Designing a minibinder against endoribonuclease YbeY

The binder covers the exposed face of a β-sheet on endoribonuclease YbeY from Gemmatimonadota, together with a neighboring helix and a loop rich in proline and alanine. This surface mixes acidic side chains, nonpolar patches and accessible backbone.

Target sequence: MTDVHVDVATDGVRSPVARERVAQLARDVLRAERVRAAELSITFVAVERMAALNWTHLRHRGPTDIITFELPPAVPGAPVAGDIYIAPDVARENAARAGIGVREEIARLVVHGVLHALGHEHPEDEARTTSPMWRRQERLLDRLWNAREAVR

Starting binder, a helical protein of 89 residues: DDDDDDEEDREFGIKIYVKMLRAVRRVMREFFREGVDDEEEMKEAAAEVLDAIYEEVEDESERRREIAEEVMEKVLESFEKMLAILFSV

Backbone model:
Amino acid sequence: MTDVHVDVATDGVRSPVARERVAQLARDVLRAERVRAAELSITFVAVERMAALNWTHLRHRGPTDIITFELPPAVPGAPVAGDIYIAPDVARENAARAGIGVREEIARLVVHGVLHALGHEHPEDEARTTSPMWRRQERLLDRLWNAREAVR
Amino acid sequence: DDDDDDEEDREFGIKIYVKMLRAVRRVMREFFREGVDDEEEMKEAAAEVLDAIYEEVEDESERRREIAEEVMEKVLESFEKMLAILFSV
């Protein structure tokens, strides 16, 4: 039995992936990472809200598509806590530029945000996509999303 | 079990942490939905909702009240750091 809670909301935007699918993917990542207790929040927000959030002190992935806050534990035994904000319109633009589906790009951002909430880190520069975190992210995305979409 | 008090206090601390965390998240989402752009108003709303939760545990033991106060301070501090980043321009 695990005490994993993932709450997904939208704020003035629609997500290309149903909120329950997003929550399930996040739970699957947490399970694969052997996390027994978690309190994660994922909120899809308008691009203008993300643009106002200035990334200077946050991990940055190009135009502001995702912001992740890792929350330090307040008491012994506290669940892993993190707040994740995703701008789906930025993700849509990035997916189009990369020639991939927007649903896969959203799924990638969800995996990325969960790993950050767990304390994974990557370089801020071009070495990001060769980092151990990025390789872990892509393996999880393939196993937990891409492979399952192929058999649907 | 023989160590019921320590386990109950730990469980209480986890429960109050989750309750306070979820309350602050509701404040944040409300402000996103309404387009509020006033950092101090959001800080005050979070402090108010956390104070209300803290008042609900006034009948608890002194140790549990200390735990709840410590949790409240940490949750509020984390929220204020998040707001500072979100509103920096």

All structures and outcomes here come from computation, and none has been measured in an experiment.

In the starting model, binder helix 1 runs from the target loop, where the binder's Ile14, Tyr17 and Val18 rest, across the sheet, where its Arg22, Arg25 and Arg29 meet acidic residues. The end of binder helix 3 lies against target Phe69. Each mutant is made from, and compared with, the current lead, meaning the best design so far.

1. Problem: What does Y17R, an exchange of an aromatic ring for a positive charge in binder helix 1, do to the complex? Solution: It is predicted to destabilize the complex severely, and the starting design remains the current lead. Binder Tyr17 rests against Ala74, Ala78 and Pro79 of the target loop, a nonpolar setting that probably offers little compensation for burying a charge. The mutant cannot be placed reliably on the target, so this inference rests on the old contacts alone.

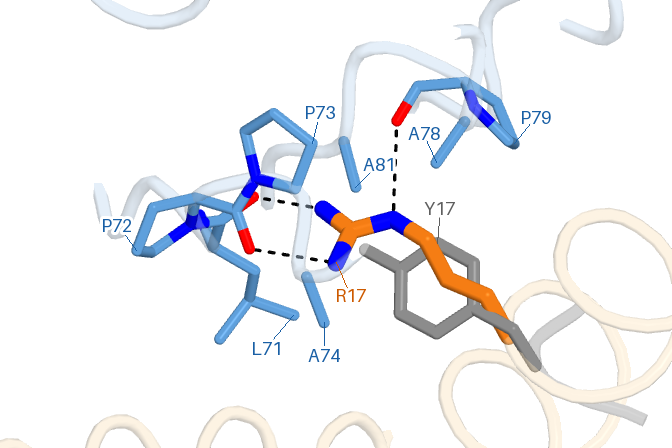
Y17R beside target Leu71, Ala74, Ala78 and Pro79, with the old side chain in gray, the new one in orange and target residues in blue. Each close-up shows one of several predicted models, with close polar atoms joined by dashes; the description keeps to bonds found in a majority of the models.

2. Problem: How does the binder respond when R10L puts a nonpolar side chain near the start of helix 1? Solution: Predicted binding is about the same, and the mutation is not kept. Binder Arg10 only grazes target Pro76, whereas leucine settles against it. Leucine suits a proline ring, but this contact at the rim seems too small to matter.

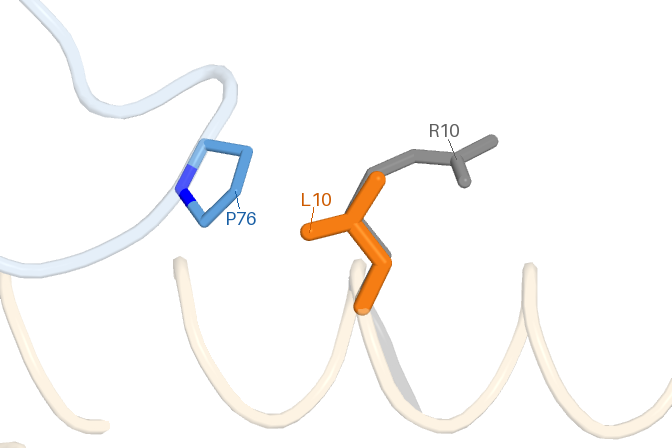
R10L next to target Pro76.

3. Problem: What follows from V36I, which adds a carbon to a side chain in the binder loop after helix 1? Solution: The change is computed to be neutral, so valine stays. Binder Val36 brushes target Arg49, and isoleucine finds no lasting partner on the target. The salt bridge from binder Arg25 to target Glu39 also disappears, without evident cost.

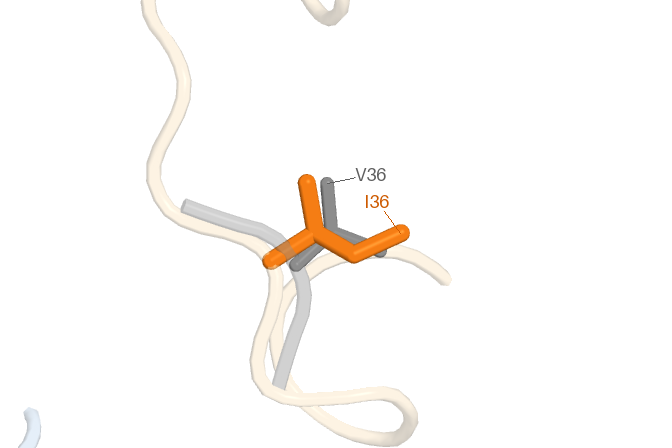
V36I, with no target residue near enough to be drawn.

4. Problem: Suppose S78Y replaces a small side chain in binder helix 3 with a large aromatic one. How does the mutant fare? Solution: Predicted binding is stronger, and this mutant becomes the current lead. Serine scarcely reaches target Leu71 and Pro72. Tyrosine lies against target Phe69, Glu70, Leu71 and Asp83, and forms hydrogen bonds with the backbone of Phe69 and Asp83 and with the Asp83 side chain. The likely benefit is a ring that fills vacant space while bringing its hydroxyl to polar partners. Elsewhere, binder Tyr17 gains contact with target Leu71 and Ala81, and binder Arg10 with target Pro76. The gain comes even though binder Arg25 loses its salt bridge to target Glu39 and binder Leu86 leaves target Leu53.

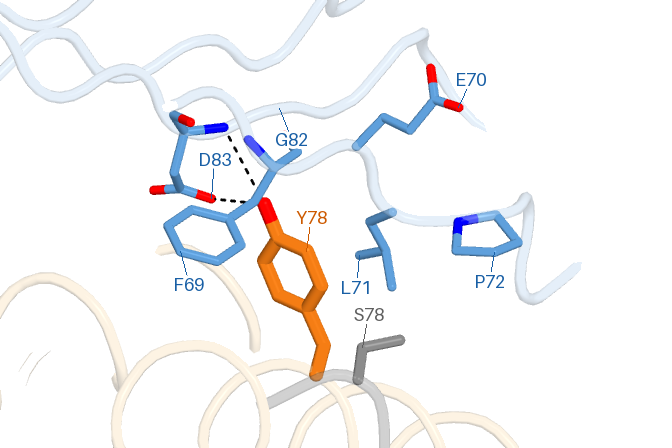
S78Y among target Phe69, Glu70, Leu71 and Asp83.

5. Problem: What happens when R22F substitutes phenylalanine for an arginine midway along binder helix 1? Solution: The mutation is computed to be unfavorable and is dropped. Binder Arg22 leans on target His5 and forms a salt bridge with target Glu39. Phenylalanine touches only Glu39, and binder Leu21 also parts from target Leu71. A nonpolar ring is presumably a poor replacement for the carboxylate's charged partner.

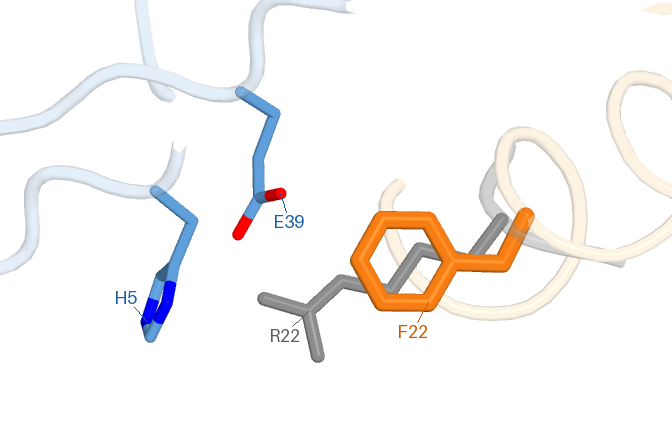
R22F with target His5 and Glu39.

6. Problem: E70H exchanges an acid for histidine in binder helix 3. Which way, if any, does predicted binding move? Solution: The mutation is predicted to stabilize the complex, and it joins S78Y in the current lead. Binder Glu70 hardly meets target Ala74, while histidine sits against it and hydrogen bonds to its backbone. Binder Tyr17 also adds a hydrogen bond to the backbone of target Pro72 and contacts with target Pro73 and Val75. This loop offers polar partners only through its backbone, and histidine may help hold it between the two binder helices.

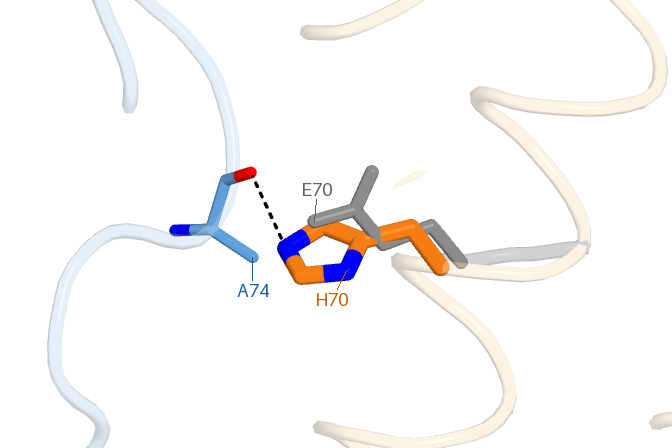
E70H beside target Ala74.

7. Problem: What is the effect of Y78Q, which puts a flexible amide in place of the tyrosine in binder helix 3? Solution: Predicted binding is much weaker, so Tyr78 is retained. Glutamine touches just target Pro72, giving up the packing and hydrogen bonds around target Phe69 and Asp83. Binder Tyr17 loses target Leu71, Pro73 and Val75 as well, and a new salt bridge between binder Arg33 and target Asp11 does not make up the difference. Serine and glutamine can both form hydrogen bonds, so tyrosine's advantage probably lies in its reach and rigid, broad ring.

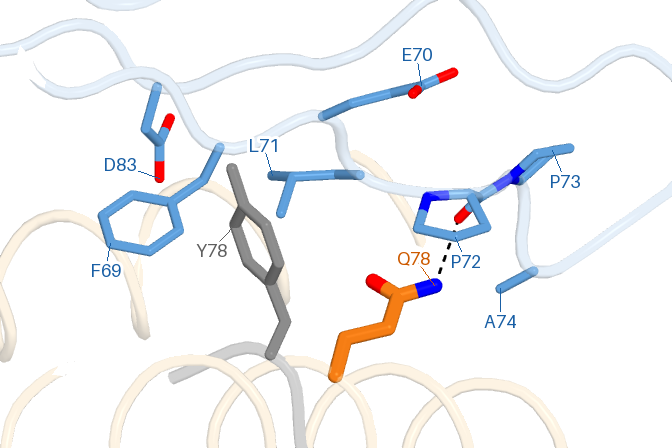
Y78Q with target Phe69, Leu71, Pro72 and Asp83.

8. Problem: Next door in binder helix 3, F79Y adds a single hydroxyl. What does it do? Solution: It is predicted to destabilize the complex, and the current lead stands. Binder Phe79 has no persistent target contact, whereas tyrosine touches target Asp83 and hydrogen bonds to it. Binder Leu21, Arg25 and Leu86 gain contacts too, but binder Tyr17 loses its hydrogen bond to target Pro72 and its packing with Pro73 and Val75. The looser hold on the loop may outweigh another bond to an aspartate that already has partners.

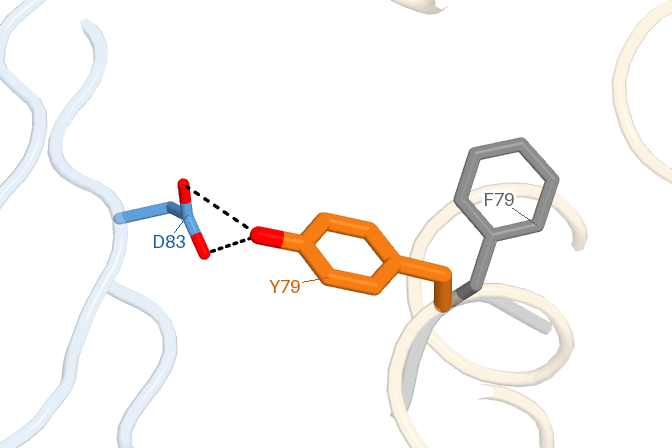
F79Y next to target Asp83.

9. Problem: How does Y54M, from tyrosine to methionine in binder helix 2, affect the complex? Solution: Computed stability is essentially unchanged, and the mutation is left behind. Neither side chain makes sustained contact with the target, which is consistent with a position that has little say in the interface.

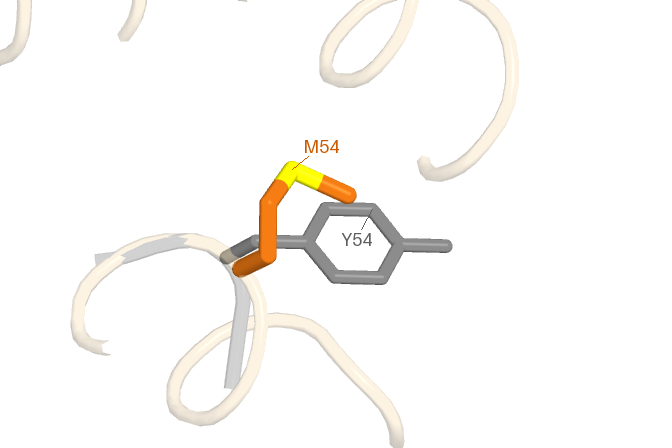
Y54M, with no target residue close enough to appear.

10. Problem: What comes of R29L, which trades arginine for leucine late in binder helix 1? Solution: Predicted binding holds level, and the current lead keeps Arg29. Arginine forms a salt bridge with target Asp7, hydrogen bonds to target Ser41 and rests on target Ala9. Leucine preserves only the Ala9 contact, while binder Leu21, Arg22 and Arg25 gain packing against target Glu39. Those gains may compensate, or the polar contacts may be worth little more than the interactions with water that they replace.

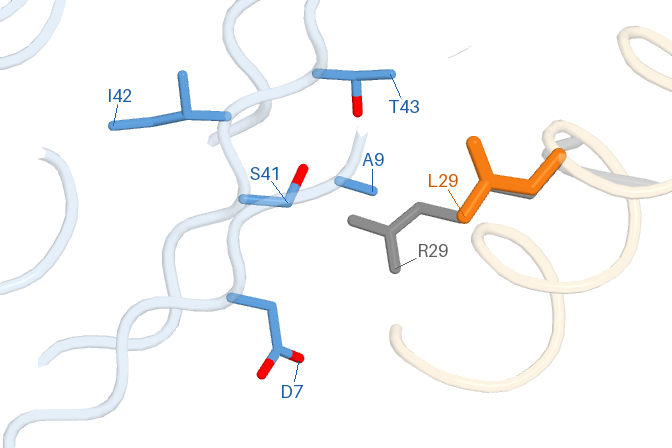
R29L near target Asp7, Ala9 and Ser41.

11. Problem: R33Q removes a positive charge at the end of binder helix 1. With what result? Solution: The mutation is computed to be neither favorable nor unfavorable, and it is not adopted. Both side chains merely skim target Asp11, so there seems little to lose. Binder Phe32 slips away from target Val45 with no apparent penalty.

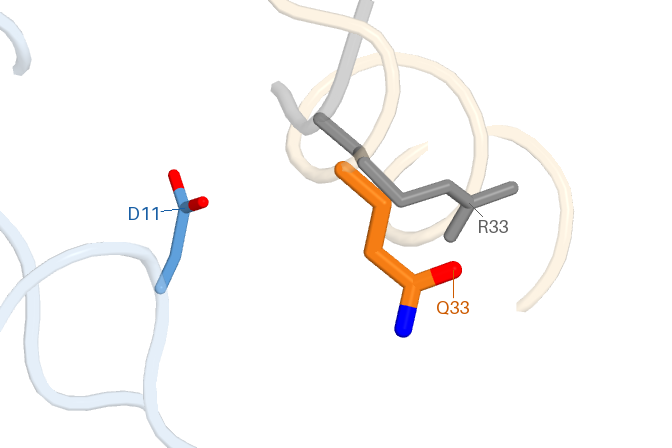
R33Q beside target Asp11.

12. Problem: What happens if A84L enlarges a nonpolar side chain near the end of binder helix 3? Solution: The complex is predicted to be about as stable as before, so alanine remains. Neither residue engages the target consistently, and the added bulk apparently goes unused. The hydrogen bond from binder Arg29 to target Ser41 is lost, again suggesting that it is dispensable.

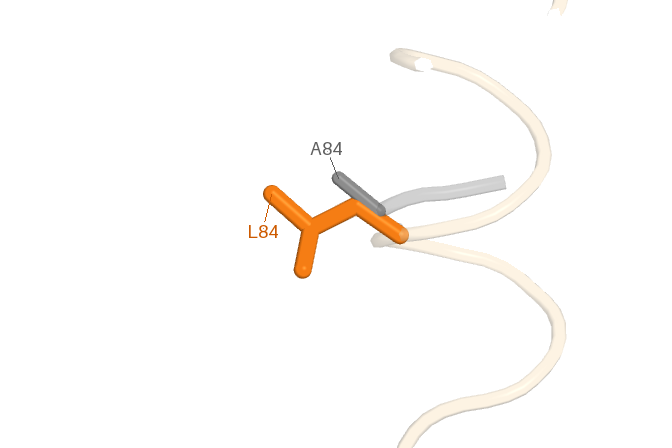
A84L, with no target residue within drawing distance.

13. Problem: How does K74R, a swap of one basic residue for another in binder helix 3, compare with the current lead? Solution: No appreciable change in binding is predicted, and lysine is kept. Either side chain lies against target Ala74. Arginine's extra hydrogen-bonding capacity finds no partner on the target, which may explain the tie.

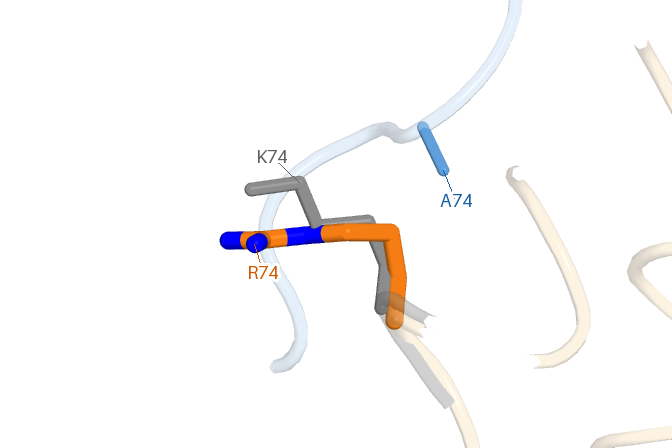
K74R next to target Ala74.

14. Problem: M82Y replaces a methionine in binder helix 3 with an aromatic residue. What should we expect? Solution: The mutation is computed to be strongly unfavorable and is discarded. Binder Met82 fits against target Phe69 and Asp83, while tyrosine keeps Phe69 and trades Asp83 for target Tyr85. Binder Arg25 and the backbone of binder Arg33 gain hydrogen bonds to target Ser41 and Asp11, respectively, but binder Tyr17 loses target Pro73, Val75 and Ala81. Plausibly the rigid ring cannot adapt as methionine does, and shifts the binder at the expense of its fit to the loop.

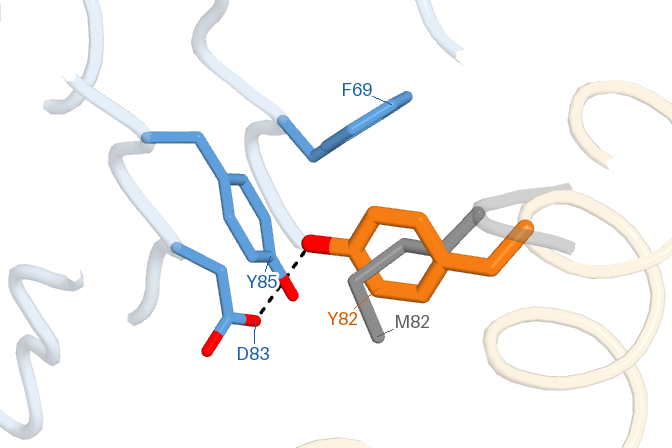
M82Y among target Phe69, Asp83 and Tyr85.

15. Problem: What does Y17Q, which places a neutral amide in binder helix 1, do to the complex? Solution: Predicted binding is roughly equal to that of the current lead, which stays in place. Binder Tyr17 by now touches target Leu71, Ala81 and much of the loop between them, with a hydrogen bond to the Pro72 backbone. Glutamine keeps Leu71 and bonds to the backbone of target Ala74, while binder Ile14 picks up target Ala78. The ring thus appears replaceable, and arginine's earlier result may reflect its charge or length, although that mutant also lacks binder Tyr78 and His70.

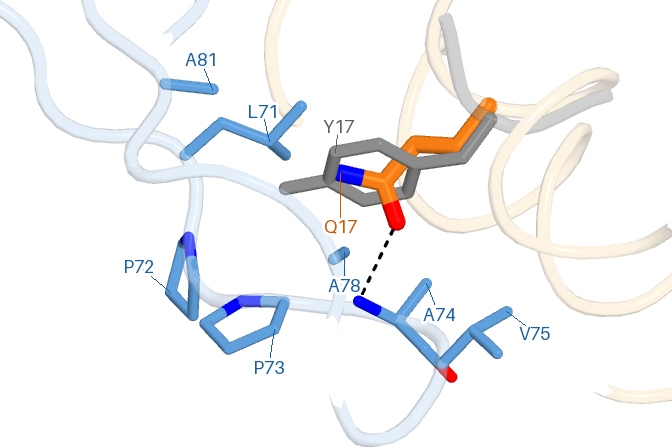
Y17Q with target Leu71, Pro72, Ala74, Ala78 and Ala81.

The best design overall carries S78Y and E70H. Its predicted binding is much stronger than that of the starting binder, and its interface is modelled with confidence.

Final sequence: DDDDDDEEDREFGIKIYVKMLRAVRRVMREFFREGVDDEEEMKEAAAEVLDAIYEEVEDESERRREIAEHVMEKVLEYFEKMLAILFSV

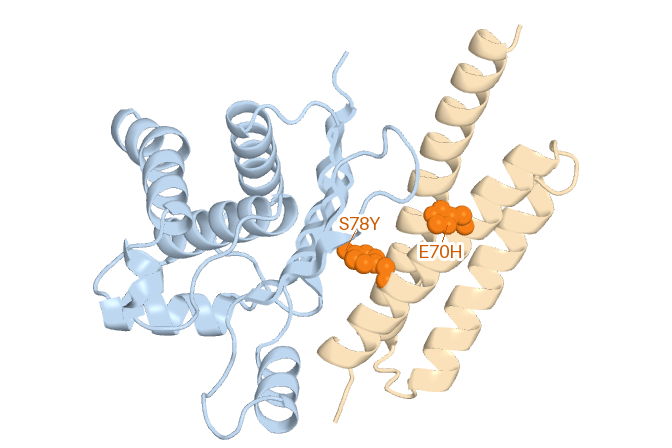
The whole final complex, with the target in pale blue, the binder in pale orange and the changed binder side chains, His70 and Tyr78, as orange spheres.

What, then, does this target want from a binder? The predictions favor filling the space beside target Phe69, Leu71 and Asp83 with a tyrosine at binder position 78, which both packs and hydrogen bonds, and keeping a flexible methionine at position 82. They also favor uncharged hydrogen-bonding partners for the backbone of the target loop: histidine at binder position 70, and tyrosine or glutamine at 17. Over the sheet they prefer binder Arg22 opposite target Glu39. Binder Arg25 pairs with target Asp83, and binder Phe32, Ile85 and Leu86 add nonpolar packing, but no mutant tests these directly.

The predictions argue against arginine at binder position 17, phenylalanine at 22, serine or glutamine at 78, and tyrosine at 79 or 82, and are indifferent to the mutations tried at 10, 29, 33, 36, 54, 74 and 84. Above all, they favor a binder that fits the sheet and the loop together, since new contacts on the sheet bring no predicted gain when the hold on the loop is loosened.